Engineer: The target is the ice-binding protein from Flavobacterium frigoris: SDSSSLSVANSTYETTALNSQKSSTDQPNSGSKSGQTLDLVNLGVAANFAILSKTGITDVYKSAITGDVGASPITGAAILLKCDEVTGTIFSVDAAGPACKITDASRLTTAVGDMQIAYDNAAGRLNPDFLNLGAGTIGGKTLTPGLYKWTSTLNIPTDITISGSSTDVWIFQVAGNLNMSSAVRITLAGGAQAKNIFWQTAGAVTLGSTSHFEGNILSQTGINMKTAASINGRMMAQTAVTLQMNTVTIPQ

The starting nanobody, numbered sequentially along its chain, is: EVQLLESGGGLVQPGGSLRLSCAASGFTFEYALMSWVRQAPGKGPEWVSGIVKGFGFTDYARSVEGRFTISRDNSKNTLYLQMNSLRAEDTAVYYCAKYNGKGLFPFDLSNYHRGQGTLVTVSS

Co-folded model of the target and the binder:
């Protein structure tokens, strides 16, 4: 009986056996799965915003935004969106800004505070499942759920896939800039959902022309969308957000 | 290789309608910024309309707004331009155009790959 239990793992070996290796022993290792069960980053009141920034929102050609938009503490005059570009509410701290704005400095103070807390929470997650994947350049990869950390700039020069279930979470910690090349797409596979994908960057984010991005961006500096790029996600910047013929959709 | 093949041009009387089609291949159509550009005899090219993926994000030159409708069918890799209430000044060669991803301004026509065009003549 004991010998028969030994026989398999492995299937024999290997899987086998060993498989085998690991499974032959403990519970696996549910501990080894701990990174796959990450908690969401709580966005608080900031979750209602498709675009939230501290120093302004520039828009050099008509864009289409679905979700709320706001900037604080900068004057509403620095929100350079037109009312017909936003399906949602534009909030400002003062009487300046687009004619359709709602002045609500208290809501924006809360939202910007929650944005900072969310950034700090995402940045502070420890024990990444992947460290410096691709030596800072990822393309052609399928990214499974978990915590990813790059200690410098991350470049996405070709398409990537984010694949998992509808409750899986991705947190990407980037210590430098995040650069996605023109025409590059992030594709969601399986049941992966943009609302559960968080990109924390210490530097600026640049989304190249006609690119498509998925997830919530929490940048310590700015977010720059180039001509005709699109995002299914939120843009939260401690400095500015720049738009140029972009489609921005708060994730479902 | 980017390939764009326009069709649907022809002779039409003022007030009439035409629907132009553009069959596209050689690139990922769904995410491309696609435009219609026209060139009337003796004039430089003029941007007419553009469309990019998103919640109905389309735009039109002032001269055609309210009369022309751009649309796309991603399952067929086909771009359309429905032209209603046509006027003599709409007479031009119409080109399907794909933004090449370079340059800062989407209206700089040197930043597009375009097809060979289809002639629309609006005349009594």
């Amino acid at each position: 009986s004991d010998s028969s239990s030994l026989s398999v793992a492995n299937s024999t070996y290997e899987t086998t056996a060993l498989n085998s290796q690991k499974s032959s022993t403990d519970q696996p290792n549910s501990g080894s799965k701990s990174g796959q069960t990450l908690d969401l980053v709580n966005l608080g009141v900031a979750a209602n915003f498709a675009i939230l920034s501290k120093t302004g929102i520039t828009d050099v050609y008509k864009s289409a935004i679905t979700g709320d938009v706001g900037a604080s503490p900068i004057t509403g005059a620095a929100i350079l969106l037109k009312c017909d570009e936003v399906t949602g509410t534009i909030f400002s701290v003062d009487a300046a800004g687009p004619a359709c704005k709602i002045t609500d400095a208290s809501r924006l103070t809360t939202a910007v505070g929650d944005m900072q807390i969310a950034y700090d929470n995402a940045a502070g997650r420890l024990n990444p499942d992947f460290l410096n994947l691709g030596a800072g350049t990822i393309g052609g990869k399928t990214l499974t759920p978990g915590l990813y950390k790059w200690t410098s700039t991350l470049n996405i020069p070709t398409d990537i896939t984010i694949s998992g279930s509808s409750t899986d979470v991705w947190i990407f910690q980037v210590a430098g800039n995040l650069n996605m090349s023109s025409a590059v797409r992030i594709t969601l596979a399986g049941g992966a959902q943009a609302k559960n994908i968080f990109w924390q960057t210490a530097g600026a984010v640049t989304l190249g022309s006609t690119s498509h991005f998925e997830g919530n961006i929490l940048s310590q500096t700015g977010i720059n969308m180039k001509t005709a790029a699109s995002i299914n996600g939120r843009m939260m910047a401690q400095t500015a957000v720049t738009l140029q013929m972009n489609t921005v959709t708060i994730p479902q | 290789e980017v390939q764009l093949l326009e069709s649907g041009g022809g002779l039409v009387q003022p007030g009439g309608s035409l629907r132009l089609s553009c069959a596209a291949s050689g690139f990922t159509f769904e995410y491309a910024l696609m435009s219609w550009v026209r060139q009337a005899p003796g004039k430089g090219p003029e941007w007419v309309s553009g469309i990019v993926k998103g919640f109905g994000f389309t735009d039109y030159a002032r001269s055609v707004e309210g009369r022309f409708t751009i649309s796309r069918d991603n399952s067929k890799n086909t771009l359309y331009l429905q032209m209603n209430s046509l006027r003599a000044e709409d007479t031009a060669v119409y080109y399907c155009a794909k933004y090449n991803g370079k340059g800062l301004f989407p209206f700089d026509l040197s930043n597009y790959h375009r097809g060979q065009g289809t002639l629309v003549t609006v005349s009594s």

Analyst: Every structure and binding outcome here is a prediction from a modelled interface, not a measurement.

Engineer: Would changing the binder's tyrosine 31 to aspartate and lysine 53 to glutamine tighten or loosen its grip?

Analyst: Loosen it, by prediction. In CDR1, Tyr31 rests against the target's Arg185 and His212, while in CDR2, Lys53 has a backbone hydrogen bond with target Thr247. The mutant cannot be placed reliably, and neither replacement can be blamed alone.

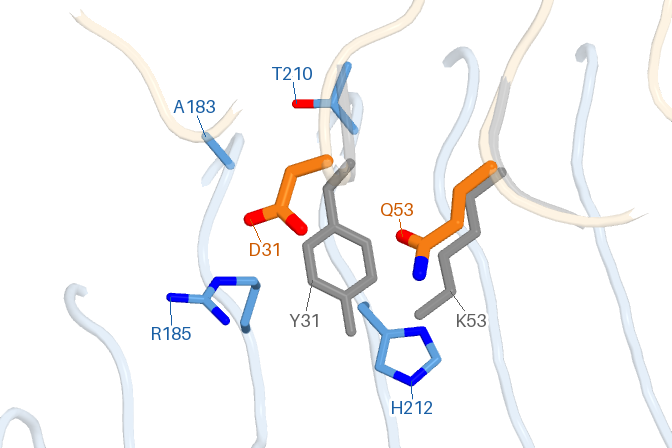
Tyrosine 31 to aspartate and lysine 53 to glutamine, overlaid on the earlier pose near Arg185 and His212, with old side chains gray, new ones orange and target residues blue. Throughout, dashed lines are the polar contacts of just the one model drawn; the text counts only contacts that most of the models share.

Engineer: Would proline 106 to valine with phenylalanine 107 to tyrosine raise or lower binding relative to the start?

Analyst: Lower it, the prediction says. In CDR3, Pro106 lies against target Thr227 and Met245, and Phe107 against target Tyr61. The mutant's pose is uncertain, so its contacts offer no explanation.

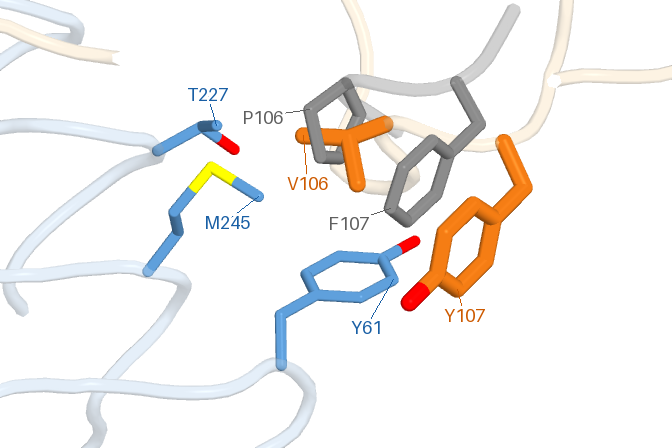
Proline 106 to valine and phenylalanine 107 to tyrosine, near target Tyr61, Thr227 and Met245.

Engineer: Is glycine 101 to aspartate in CDR3 an upgrade?

Analyst: Yes, a predicted upgrade, and it carries forward. Gly101 only grazes target Ser182 and Ser209. Asp101 makes a backbone hydrogen bond with Ser182, sits against target Ala183 and Thr210, and hydrogen-bonds to Thr210. Its short carboxylate side chain probably suits that threonine's hydroxyl.

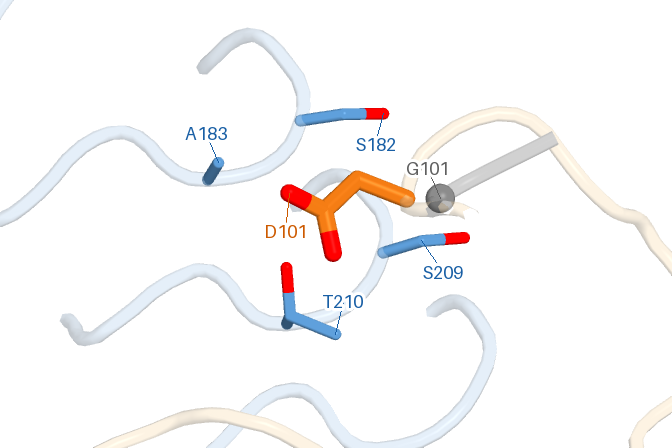
Glycine 101 to aspartate, near target Ser182, Ala183, Ser209 and Thr210.

Engineer: Would tyrosine 31 to isoleucine tighten or loosen the grip?

Analyst: It is expected to loosen it. Tyr31 offers target Arg185 and His212 a flat aromatic face, which branched isoleucine presumably cannot imitate, though no dependable pose emerges for the mutant.

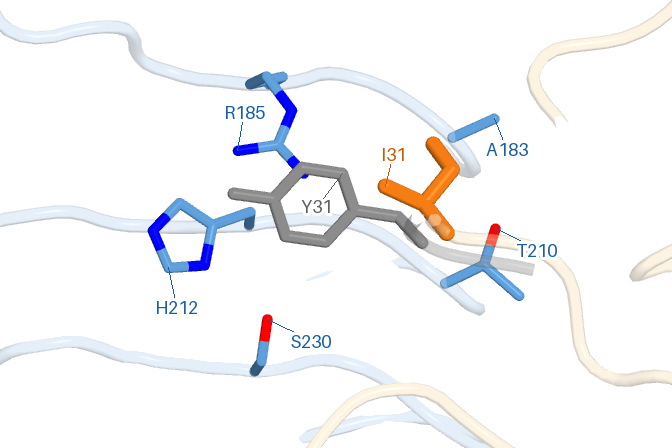
Tyrosine 31 to isoleucine, near target Arg185 and His212.

Engineer: Against the best design so far, would aspartate 101 to serine with phenylalanine 105 to threonine raise or lower binding?

Analyst: Lower it sharply, by prediction. CDR3 gives up both the carboxylate beside target Thr210 and the ring touching target Tyr61. Either loss could matter, and the new contacts are uncertain.

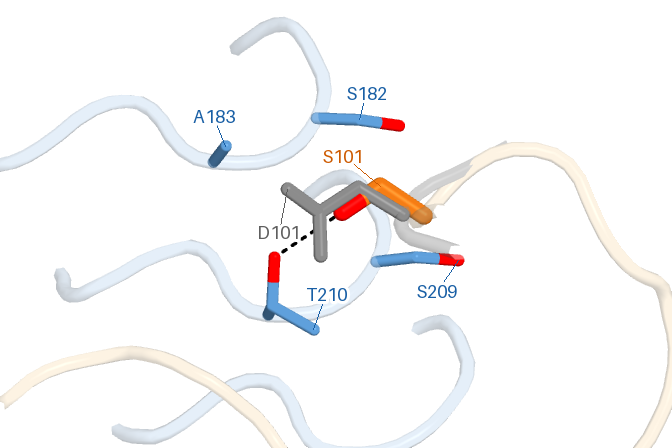
Aspartate 101 to serine, near target Ser182, Ala183 and Thr210.

Engineer: Is phenylalanine 55 to asparagine with phenylalanine 107 to tyrosine an upgrade?

Analyst: Yes, modelled binding improves, and both are kept. In this design, CDR2 position 55 has no lasting target contact with either side chain. Tyr107 retains the contact with target Tyr61 and also reaches Met245. That may explain the gain, although the replacements are not separated. It also points to valine at 106 as the likelier problem in the earlier pairing.

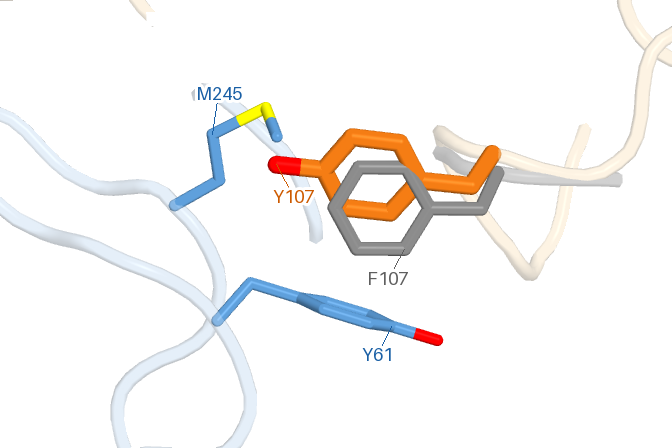
Phenylalanine 107 to tyrosine, near target Tyr61 and Met245.

Engineer: Would aspartate 101 to histidine with proline 106 to serine tighten or loosen the grip?

Analyst: Loosen it greatly, in the model. Asp101 hydrogen-bonds to target Thr210, and Pro106 nestles against target Tyr61, Thr227 and Met245. Histidine may be too bulky and serine too flexible, but there is no trustworthy pose to check.

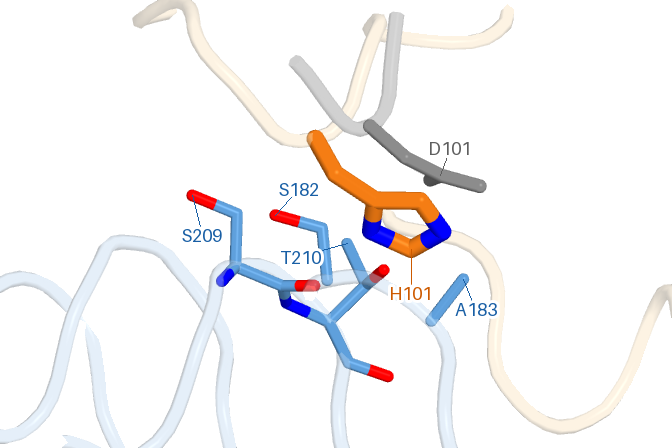
Aspartate 101 to histidine, overlaid on the earlier pose near target Ala183 and Thr210.

Engineer: Would leucine 104 to glycine with phenylalanine 105 to aspartate raise or lower binding?

Analyst: A large rise is predicted, and both CDR3 replacements carry forward. Gly104 keeps leucine's backbone hydrogen bond with target Thr227. Asp105 settles against target Tyr61, which Phe105 by now only brushes, while binder Thr58 loses a backbone hydrogen bond with target Lys62. These contacts hardly explain so large a gain. Perhaps shedding bulk lets the loop sit better.

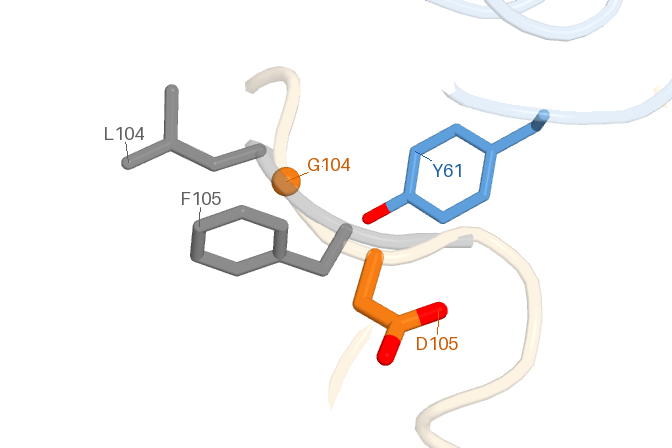
Leucine 104 to glycine and phenylalanine 105 to aspartate, near target Tyr61.

Engineer: Is proline 106 to tryptophan an upgrade over the best design so far?

Analyst: No, a severe predicted downgrade. Compact proline fits against target Tyr61, Thr227 and Met245 and restricts the loop's backbone. Tryptophan probably disrupts that fit, though its placement is unresolved.

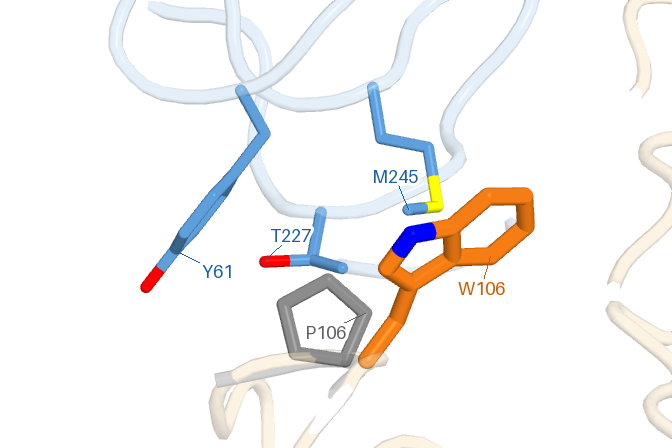
Proline 106 to tryptophan, overlaid on the earlier pose near target Tyr61, Thr227 and Met245.

Engineer: Would glutamate 30 to lysine with aspartate 101 to glycine tighten or loosen the grip?

Analyst: Loosen it, as modelled. Neither residue at CDR1 position 30 holds a steady contact. Gly101 merely skims target Ser182, Ser209 and Thr210, without aspartate's hydrogen bonds. Binder Tyr31 also loses target His212, and binder Gly104 its bond with target Thr227. Given aspartate's earlier benefit on its own, its removal is the likelier cause.

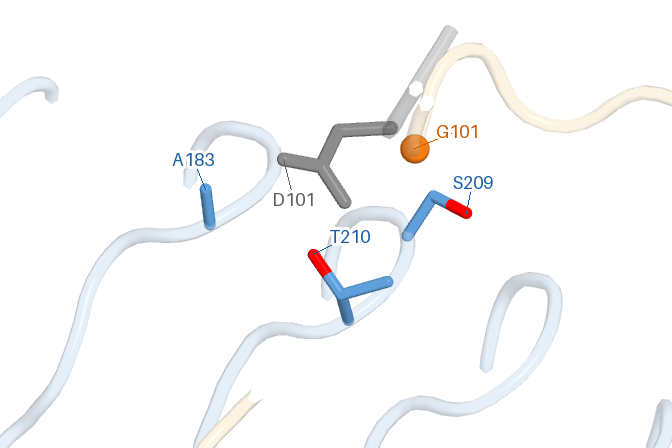
Aspartate 101 to glycine, near target Ala183, Ser209 and Thr210.

Engineer: Would proline 106 to methionine raise or lower binding?

Analyst: Computed binding falls steeply. Met106 still touches target Tyr61 and Met245 but leaves Thr227. Tyr61 gains a backbone hydrogen bond with it and a hydrogen bond with binder Asp105. However, the binder's Tyr31, Asp101 and Tyr107 lose their packing against target His212, Thr210 and Met245, respectively. Proline seems to hold a loop shape that supports the wider interface.

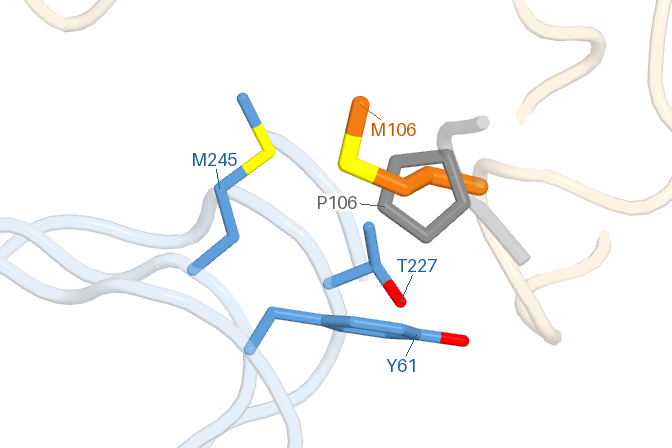
Proline 106 to methionine, near target Tyr61, Thr227 and Met245.

Engineer: Is lysine 53 to tryptophan an upgrade?

Analyst: No, it is predicted to be a sideways move, so lysine stays. Trp53 leans on target His212, which Lys53 scarcely reaches, but binder Tyr31 loses that same histidine. The gain and loss may cancel.

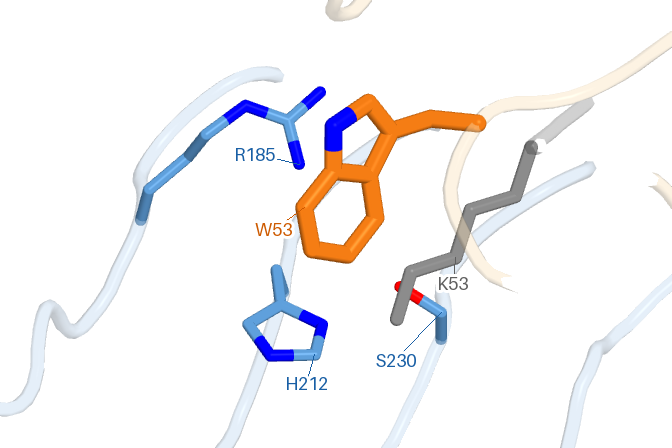
Lysine 53 to tryptophan, near target Arg185, His212 and Ser230.

Engineer: Would valine 52 to alanine with tyrosine 99 to aspartate tighten or loosen the grip?

Analyst: A much looser grip is expected. Val52 in CDR2 meets target Ala228 and Met245, and Tyr99 in CDR3 covers target Thr210 and Thr227. Both replacements remove nonpolar surface, plausibly leaving gaps, but the mutant has no reliable pose and the blame cannot be divided.

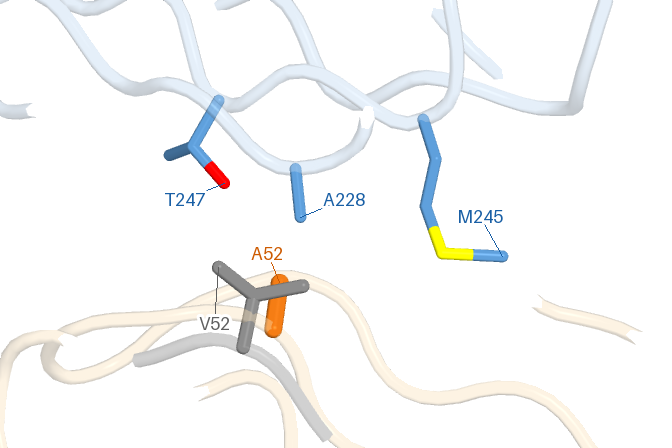
Valine 52 to alanine, overlaid on the earlier pose near target Ala228, Met245 and Thr247.

Engineer: Would tyrosine 31 to serine raise or lower binding?

Analyst: Lower it, by prediction. Tyrosine's packing against target Arg185 and His212 gives way to glancing contact with Arg185 and Thr210. Binder Lys53 also ends up near Arg185, bringing positive charges together. As with isoleucine, the missing ring probably matters.

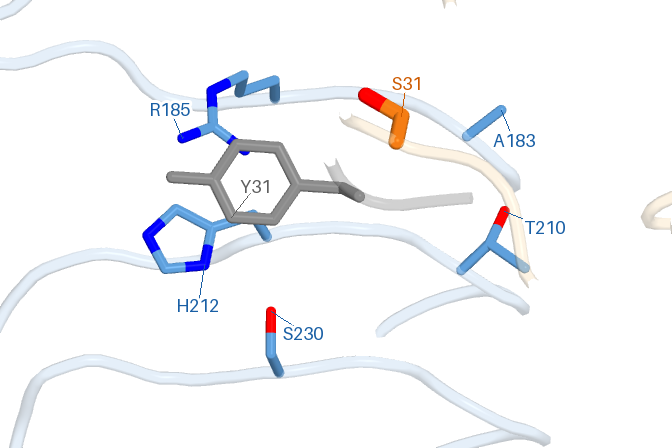
Tyrosine 31 to serine, near target Arg185, Thr210 and His212.

Engineer: Is phenylalanine 57 to tyrosine with glycine 103 to alanine an upgrade?

Analyst: No, a predicted downgrade. In CDR2, Tyr57 keeps phenylalanine's contacts with target Lys62, Ser63 and Met245 and adds a hydrogen bond to Lys62's backbone. Binder Asp105 gains one with target Tyr61. Yet CDR3 positions 103 and 104 lose their backbone hydrogen bonds with target Ser209 and Thr227, leaving Ala103 without steady contact. Alanine may distort the loop, though its effect is not isolated.

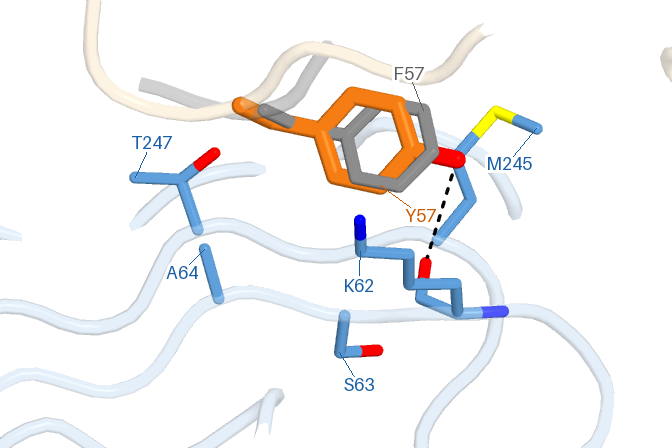
Phenylalanine 57 to tyrosine, near target Lys62, Ser63 and Met245.

Engineer: Which design is best overall?

Analyst: The one combining phenylalanine 55 to asparagine, glycine 101 to aspartate, leucine 104 to glycine, phenylalanine 105 to aspartate and phenylalanine 107 to tyrosine. It is predicted to bind far better than the start, with moderate confidence in its interface.

Its sequence is: EVQLLESGGGLVQPGGSLRLSCAASGFTFEYALMSWVRQAPGKGPEWVSGIVKGNGFTDYARSVEGRFTISRDNSKNTLYLQMNSLRAEDTAVYYCAKYNDKGGDPYDLSNYHRGQGTLVTVSS

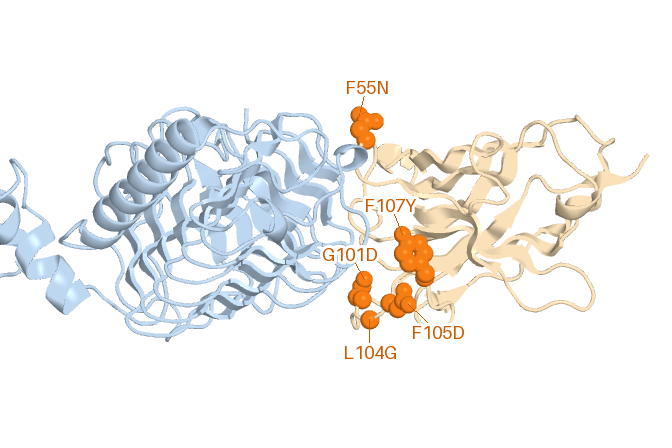
The final complex, with the target pale blue, the binder pale orange and side chains that differ from the start as orange spheres.

Engineer: What does this target want from a binder?

Analyst: The predictions favor aspartate at binder position 101, hydrogen-bonded to target Ser182 and Thr210, and proline at 106 against target Tyr61, Thr227 and Met245. Around them, they favor glycines at 103 and 104 making backbone hydrogen bonds, with Asp105 and Tyr107 against target Tyr61, although that evidence comes from paired replacements.

They also favor an aromatic ring at binder position 31 against target Arg185 and His212. The binder's nonpolar Leu33, Val52 and Phe57 gather around target Met245, while its Tyr99 covers target Thr210 and Thr227.

They argue against replacing the binder's Pro106 or Asp101, removing the ring at 31, or shrinking Val52 and Tyr99 together. An added hydrogen bond or larger side chain is not expected to help when it costs existing contacts.